Tuning a nanobody against a Protofrankia chaperone

The target was the nitrate reductase molybdenum cofactor assembly chaperone from Protofrankia, possibly just one domain of it: MSLISPGGPRPPATPPAVAERLRGWIRDALGLDGEVTVLVTQLACTEPGCPPVETVLAALPQAGRRSVTLPGPAADLTEVEVRRAFHLSGDLHAH

The starting nanobody, numbered sequentially along its chain rather than by an antibody scheme: QVQLQESGGGLVQAGGSLRLSCAASGNIDSFKSAGWYRQAPGKEREFVAAIYGSGSTDYADSVKGRFTISRDNAKNTVYLQMNSLKPEDTAVYYCASGVRDYWGQGTQVTVSS

This is the structural model for those sequences.
């Protein structure tokens, strides 16, 4: 398992249709225009107790950055889970 | 840049109702998604409700079934209808844009026993 650590296991590819669905949900949740960069990336984890796949969702608006990491593959995420991840994570203050 | 102004707070007896308003002005395209948050004295600010450009809504478990978020796009205003109020709902309520880069100044809600 860890023996391939210098190159590591490649994270599973996110199917294009899944990635597009998630990007739409992120834009809707955060109220973003289509010009704002939105990223959907899967990470592989091989350690015991770690979920085998995690999904990173990020938005890069002109000011600031919003990012969350959710357990499990991107294909399994629901719209409600995506929306709640952005409301319940991070700093709830803005100046 | 969007400016947000809350209103509708006040003192109400337990079991009562209030409707909060959040009026947006300026670049209202930045207000397609909006949320209500609240902060009680000595506590961290917490999520209450959100409404999205799609019209979908989310609620914190503690308010689900009692509070309703809605929007009037013609008035660029988001509402929070608060029913069956409890003393633990006492807080300053804040409106924020979806990315939480724009916030109102807050409106006080006090629920008496």
């Amino acid at each position: 398992m860890s023996l391939i650590s210098p190159g590591g296991p490649r994270p599973p590819a996110t199917p294009p249709a899944v990635a597009e669905r998630l990007r739409g949900w992120i834009r809707d949740a955060l109220g973003l225009d289509g010009e704002v960069t939105v990223l959907v990336t899967q990470l592989a984890c091989t350690e015991p107790g770690c979920p085998p796949v995690e999904t990173v969702l990020a938005a890069l608006p002109q000011a600031g950055r919003r990012s969350v990491t959710l357990p499990g593959p991107a294909a399994d995420l629901t719209e409600v889970e995506v929306r709640r991840a952005f409301h319940l994570s991070g700093d709830l203050h803005a100046h | 840049q969007v400016q947000l102004q809350e209103s509708g707070g006040g003192l109400v007896q337990a079991g009562g109702s209030l409707r909060l308003s959040c009026a947006a002005s300026g670049n209202i395209d930045s207000f397609k998604s909006a949320g209500w948050y609240r902060q009680a004295p000595g506590k961290e600010r917490e999520f209450v409700a959100a409404i999205y450009g799609s019209g979908s809504t989310d609620y914190a478990d503690s308010v689900k079934g009692r509070f309703t978020i809605s929007r009037d796009n013609a008035k660029n205003t988001v509402y929070l209808q608060m029913n069956s109020l409890k003393p633990e709902d006492t807080a300053v309520y804040y409106c924020a844009s979806g990315v939480r880069d724009y916030w109102g100044q807050g409106t006080q809600v006090t629920v008496s026993s």

The site included two helical stretches of the target, R27 to L30 and R83 to L88, with strand residue R66 and loop residues such as G31, L32, P61 and L92. The binder's CDR1 and CDR2 met the helices, while CDR3 and the framework reached L92. All structures and outcomes here were computed, and none was measured. Each round was compared with the reference, the best design up to that point.

Round 1. Per the prediction, swapping R to N at position 100 in CDR3 appeared to compromise binding. The arginine had touched target L92 and hydrogen-bonded to the backbone of H87 and S89, despite the like charge of nearby R66. The variant had no reliable pose, but short, polar asparagine may have offered too little nonpolar surface. The reference stayed.

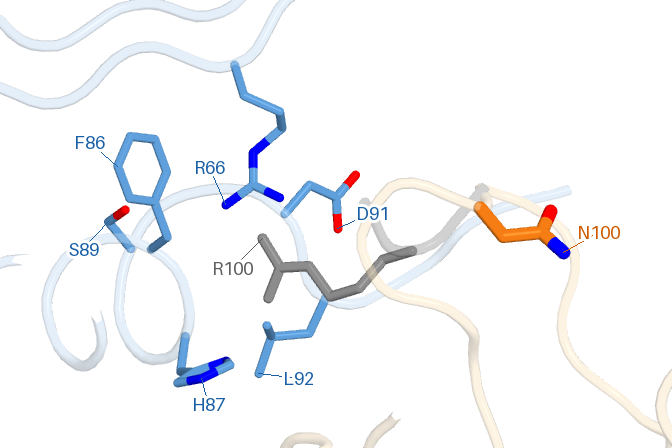
R to N at position 100, overlaid on the reference pose near target R66, H87, S89 and L92, with the old side chain gray, the new one orange and target residues blue. Only one of the repeated predictions is pictured each time, with dashes for its possible hydrogen bonds; some don't hold up in repeat predictions, and the text doesn't count them.

Round 2. The predicted effect of Y to Q at position 52 in CDR2 was strongly negative. The tyrosine had rested against target D28, A29, R83 and H87, hydrogen-bonding to the last. With glutamine the binder could not be placed confidently, suggesting that this spot between the helices favored a hydrophobic group. The swap was dropped.

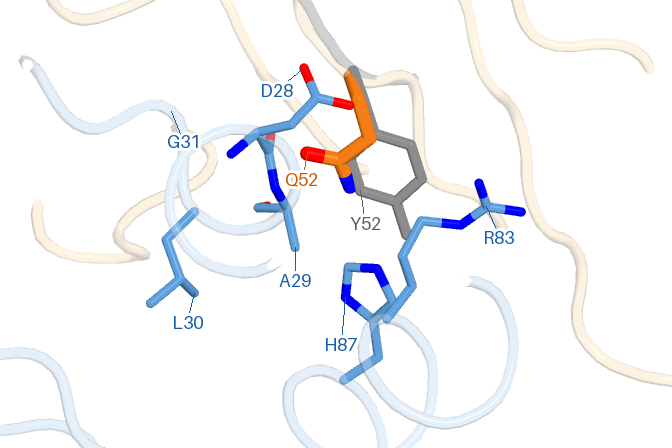
Y to Q at position 52, overlaid on the reference pose near target D28, A29, R83 and H87.

Round 3. Predicted binding strength with D to M at position 101 in CDR3 seemed level with the reference. The aspartate had only grazed target H95. Methionine lay against target G64, and binder Y37 gained a hydrogen bond to H87, but these additions apparently mattered little. The swap was not kept.

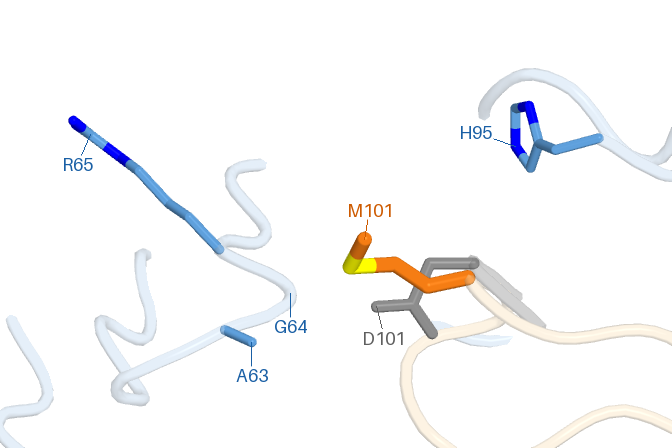
D to M at position 101 near target G64 and H95, with the old binder overlaid on the new pose.

Round 4. In the model, Y to E at position 52 together with Y to T at position 59, both in CDR2, rendered the binder far less sticky. No dependable pose emerged. Binder Y59 had hardly reached target R84, so suspicion fell on the glutamate, placed near acidic target D28, though the swaps were not separated. Both were dropped.

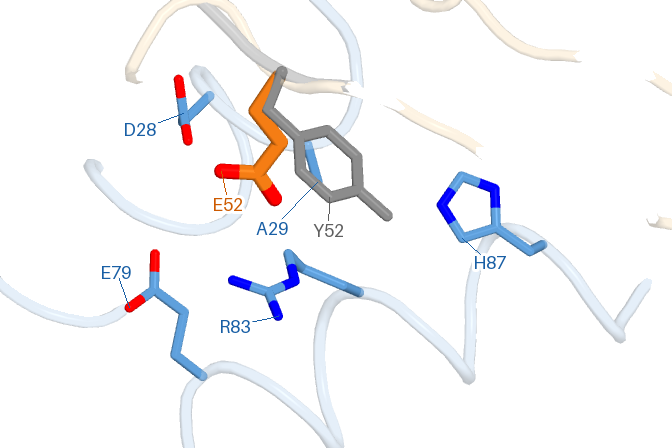
Y to E at position 52, overlaid on the reference pose near target D28, A29, R83 and H87.

Round 5. With Y to L at position 52, the binder was predicted to hold the target more firmly. Leucine kept the contacts with target D28, A29 and R83 but gave up H87. Binder D58 now hydrogen-bonded to H87, and binder G53 gained a backbone-to-backbone bond with D28. A smaller hydrophobic group may have let CDR2 settle closer. This became the reference.

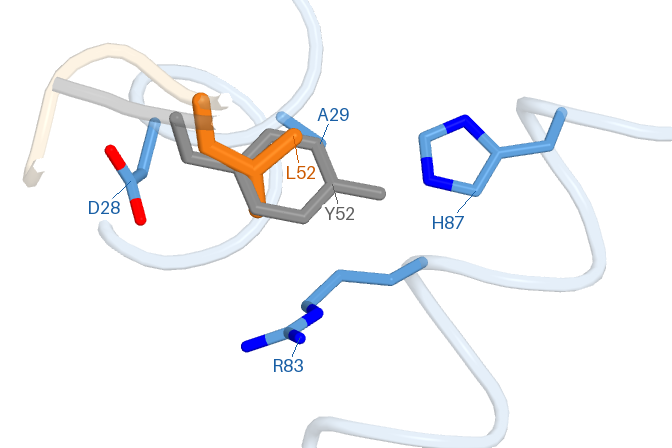
Y to L at position 52, beside target D28, A29, R83 and H87.

Round 6. Per the prediction, V to M at position 99 in CDR3 appeared to boost binding. Valine had touched target L30 and L32; methionine kept both and reached P61, R65 and R66. Its long, flexible side chain probably covered more of this patch, where even arginines offer nonpolar stems. The swap joined L52 in the reference.

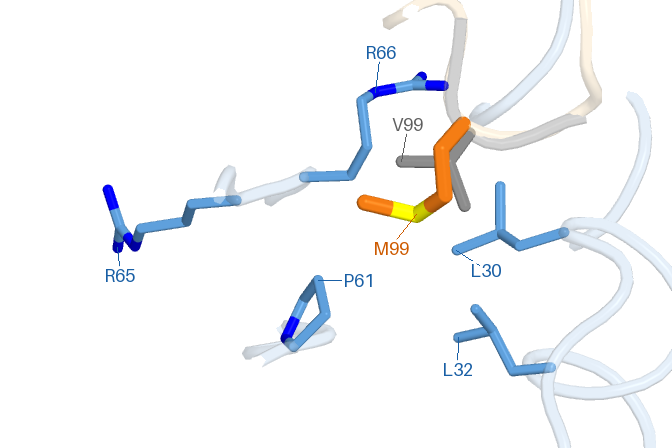
V to M at position 99, among target L30, L32, P61, R65 and R66.

Round 7. The computed effect of R to L at position 100 was neutral. Leucine lost the arginine's hydrogen bonds to the target backbone and only brushed R66, F86, S89 and L92. However, the like-charge pairing with target R66 disappeared, and binder Y37 bonded to the backbone of H87. Gains and losses plausibly cancelled, and the reference stayed.

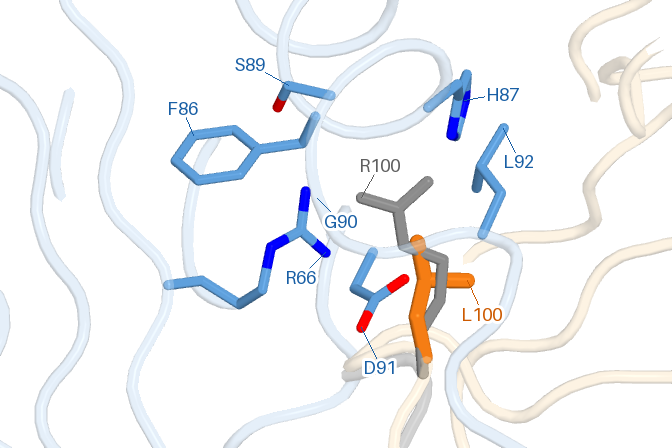
R to L at position 100, near target R66, F86, S89 and L92.

Round 8. With L to F at position 52 and G to L at position 98 in CDR3, predicted binding seemed weaker than for the reference. Both new side chains pressed on target H87, and L98 formed a backbone hydrogen bond to R66. Despite other new bonds, binder D58 lost its salt bridge to target R83, and binder K32 left G31. Crowding was a possible cause, though neither swap could be singled out. Neither was kept.

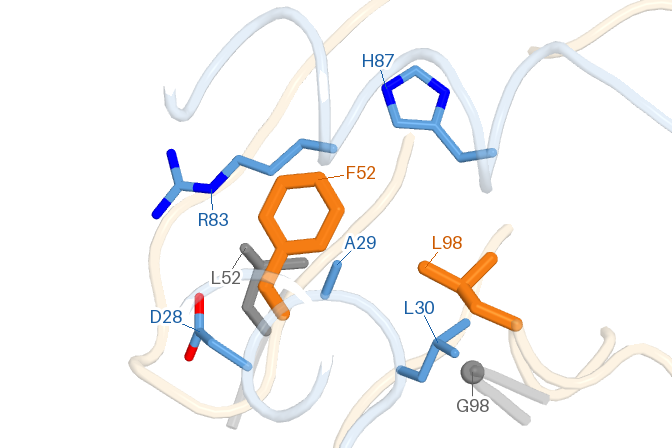
L to F at position 52 and G to L at position 98, near target D28, A29, L30, R83 and H87.

Round 9. In the model, Y to L at position 59 rendered the binder no more or less sticky. Neither side chain made lasting contact with the target, which probably explained the indifference. The reference kept its tyrosine.

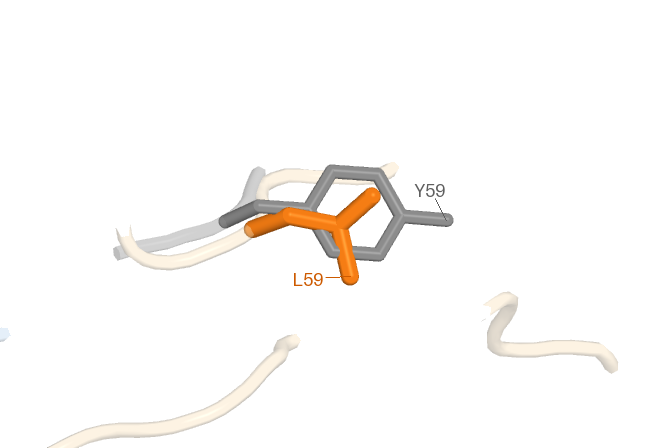
Y to L at position 59, with no target residue close enough to draw.

Round 10. With A to F at position 50 and L to R at position 52, both in CDR2, the binder was predicted to hold the target far less firmly. No trustworthy pose was found. Phenylalanine added bulk where alanine had touched target H87, and arginine brought positive charge toward target R83. Either could have been responsible, and both were discarded.

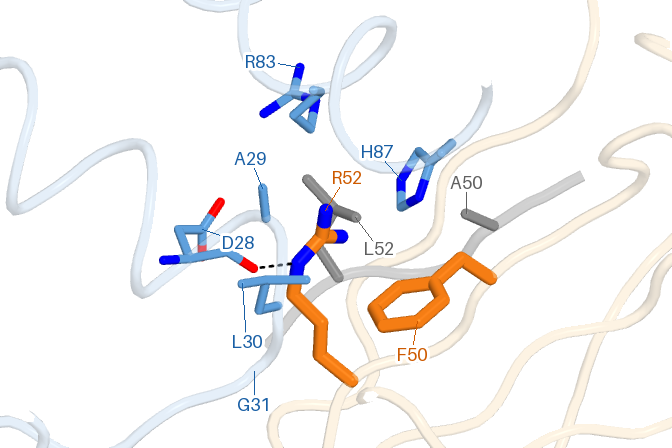
A to F at position 50 and L to R at position 52, near target D28, A29, R83 and H87.

Round 11. Per the prediction, A to L at position 50 alone appeared to compromise binding severely. Again the pose was uncertain. Alanine's methyl group already lay against target H87, so there was probably no room for a large side chain, a reading that also fitted round 10. Alanine stayed.

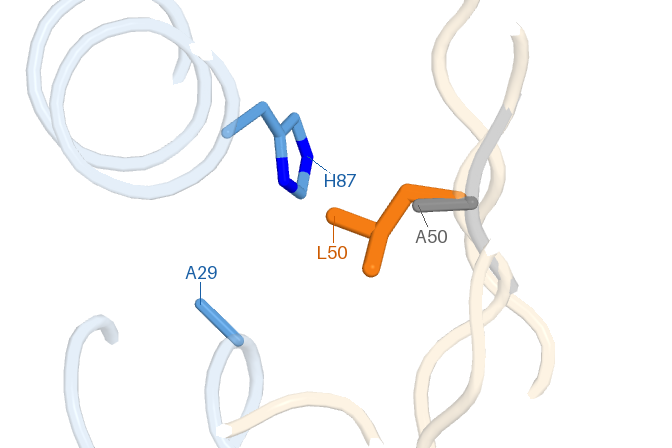
A to L at position 50, overlaid on the reference pose near target A29 and H87.

Round 12. The predicted effect of S to Y at position 33 in CDR1 was strongly negative. Serine had hydrogen-bonded to the backbone of target A29 and touched L30. Tyrosine instead leaned on A29 and H87 and bonded to the latter, while binder G53 lost its backbone-to-backbone bond with D28. The ring may have wedged the loops away from that helix. The swap was dropped.

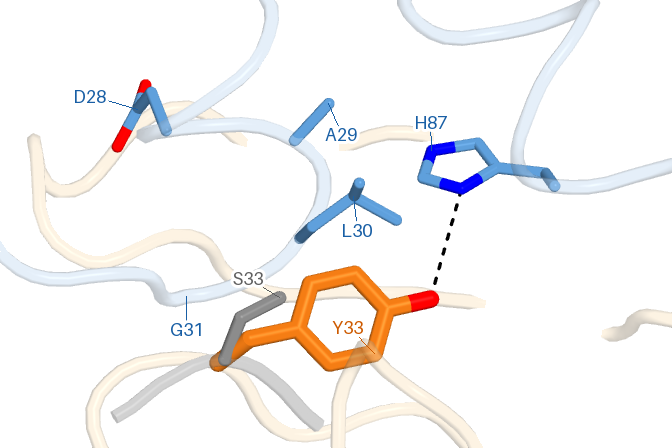
S to Y at position 33, near target D28, A29, L30 and H87.

Round 13. With K to Q at position 32 in CDR1 and D to L at position 58 in CDR2, predicted binding seemed weaker than for the reference. The pose changed: position 32 moved from target G31 to E81 and R84, and position 58 went to P71. Losing the aspartate's salt bridge to target R83 and hydrogen bond to H87 was a plausible cause, but that swap was not tested alone. The reference stayed.

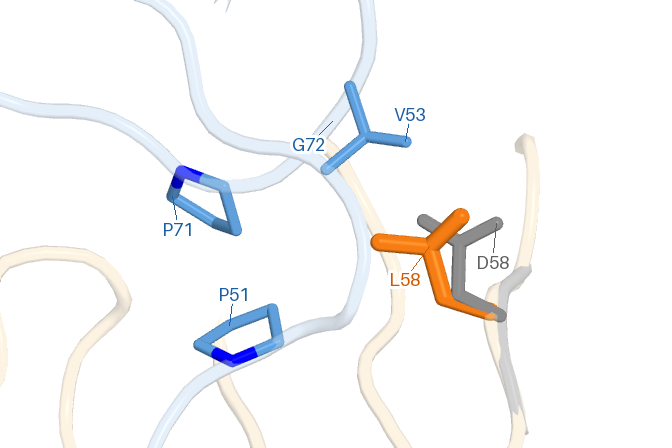
D to L at position 58 near target P51, V53, P71 and G72, with the old binder overlaid on the new pose.

Round 14. In the model, G to T at position 98 left the binder about as sticky as before. Glycine had made only glancing contact, whereas threonine hydrogen-bonded to the backbone of target A29 and, through its own backbone, to R66. Binder S33 shifted its bonding from A29 to D28 and G31, and binder G53 lost a bond to D28. This looked like an even trade, and it was not kept.

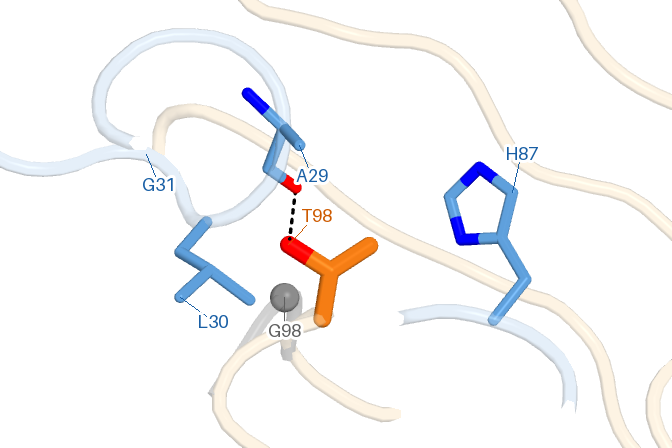
G to T at position 98, near target A29, L30, G31 and H87.

Round 15. With G to M at position 53 in CDR2 and R to L at position 100, the binder was predicted to hold the target more firmly. M53 preserved glycine's backbone bonds to target D28 and added side-chain contact with D28 and G31. L100 lay against target R66 and G90, and binder Y37 again bonded to the backbone of H87. Since L100 alone had been neutral on this reference, methionine probably supplied the gain, by itself or with the leucine's help. Both entered the reference.

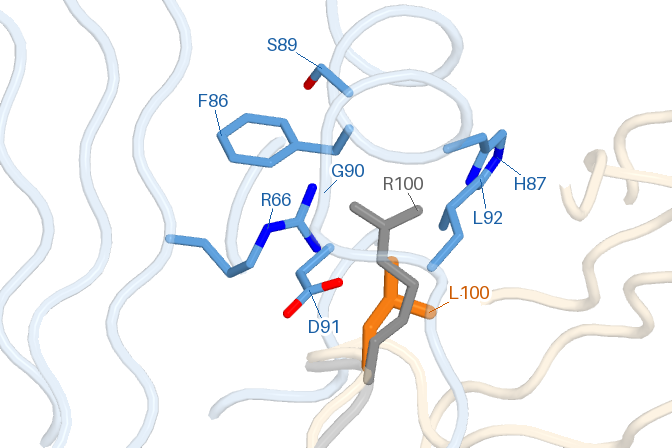
R to L at position 100, near target R66, H87, G90 and L92.

Round 16. Per the prediction, T to Q at position 57 in CDR2 with M to Y at position 99 appeared to compromise binding severely. Q57 lost threonine's backbone hydrogen bond to target R83. Y99 kept most of methionine's partners, added target A59 and G64, and hydrogen-bonded to G64 and R66. These contacts did not explain so large a drop, and neither swap was isolated. Both were dropped.

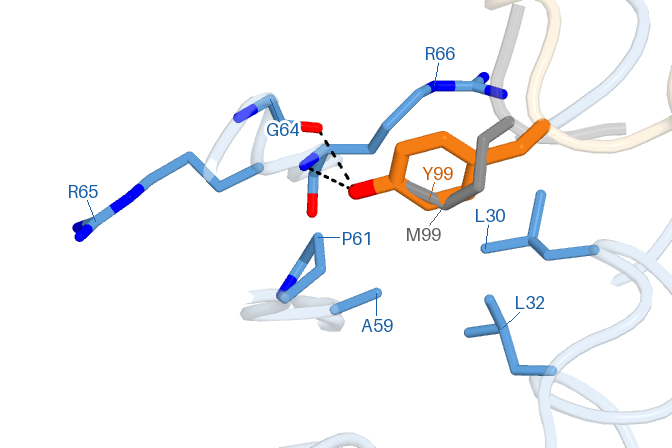
M to Y at position 99, among target L30, L32, A59, P61, G64 and R66.

The best design came from round 15, carrying L52, M53, M99 and L100. It had a confidently modelled interface and was predicted to bind far better than the start: QVQLQESGGGLVQAGGSLRLSCAASGNIDSFKSAGWYRQAPGKEREFVAAILMSGSTDYADSVKGRFTISRDNAKNTVYLQMNSLKPEDTAVYYCASGMLDYWGQGTQVTVSS

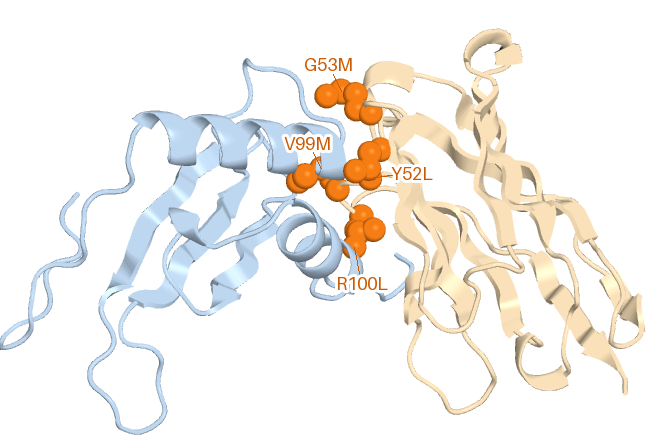
The final complex, with the target pale blue, the binder pale orange and the side chains that differ from the start as orange spheres.

The predictions favored nonpolar, non-aromatic side chains at a few binder positions: leucine at 52 against target D28, A29 and R83, methionine at 99 across L30, L32 and P61, and probably methionine at 53 over D28 and G31. Position 100 tolerated leucine or arginine, while the swaps at 59 and 101 alone made little difference.

Around these, the favored design kept small binder residues at 33 and 50 and a polar network, with binder S33 bonded to the backbone of target A29 to G31, M53 and S54 to D28, T57 to R83, and D58 to R83 and H87. Framework Y37, R45, F47 and W103 covered target H87, L88 and L92, though they were never varied. The predictions argued against bulk at 33 or 50, glutamine or probably a charge at 52, and asparagine at 100. Designs that lost the link from binder D58 or T57 to target R83 also fared worse, even when they gained contacts elsewhere.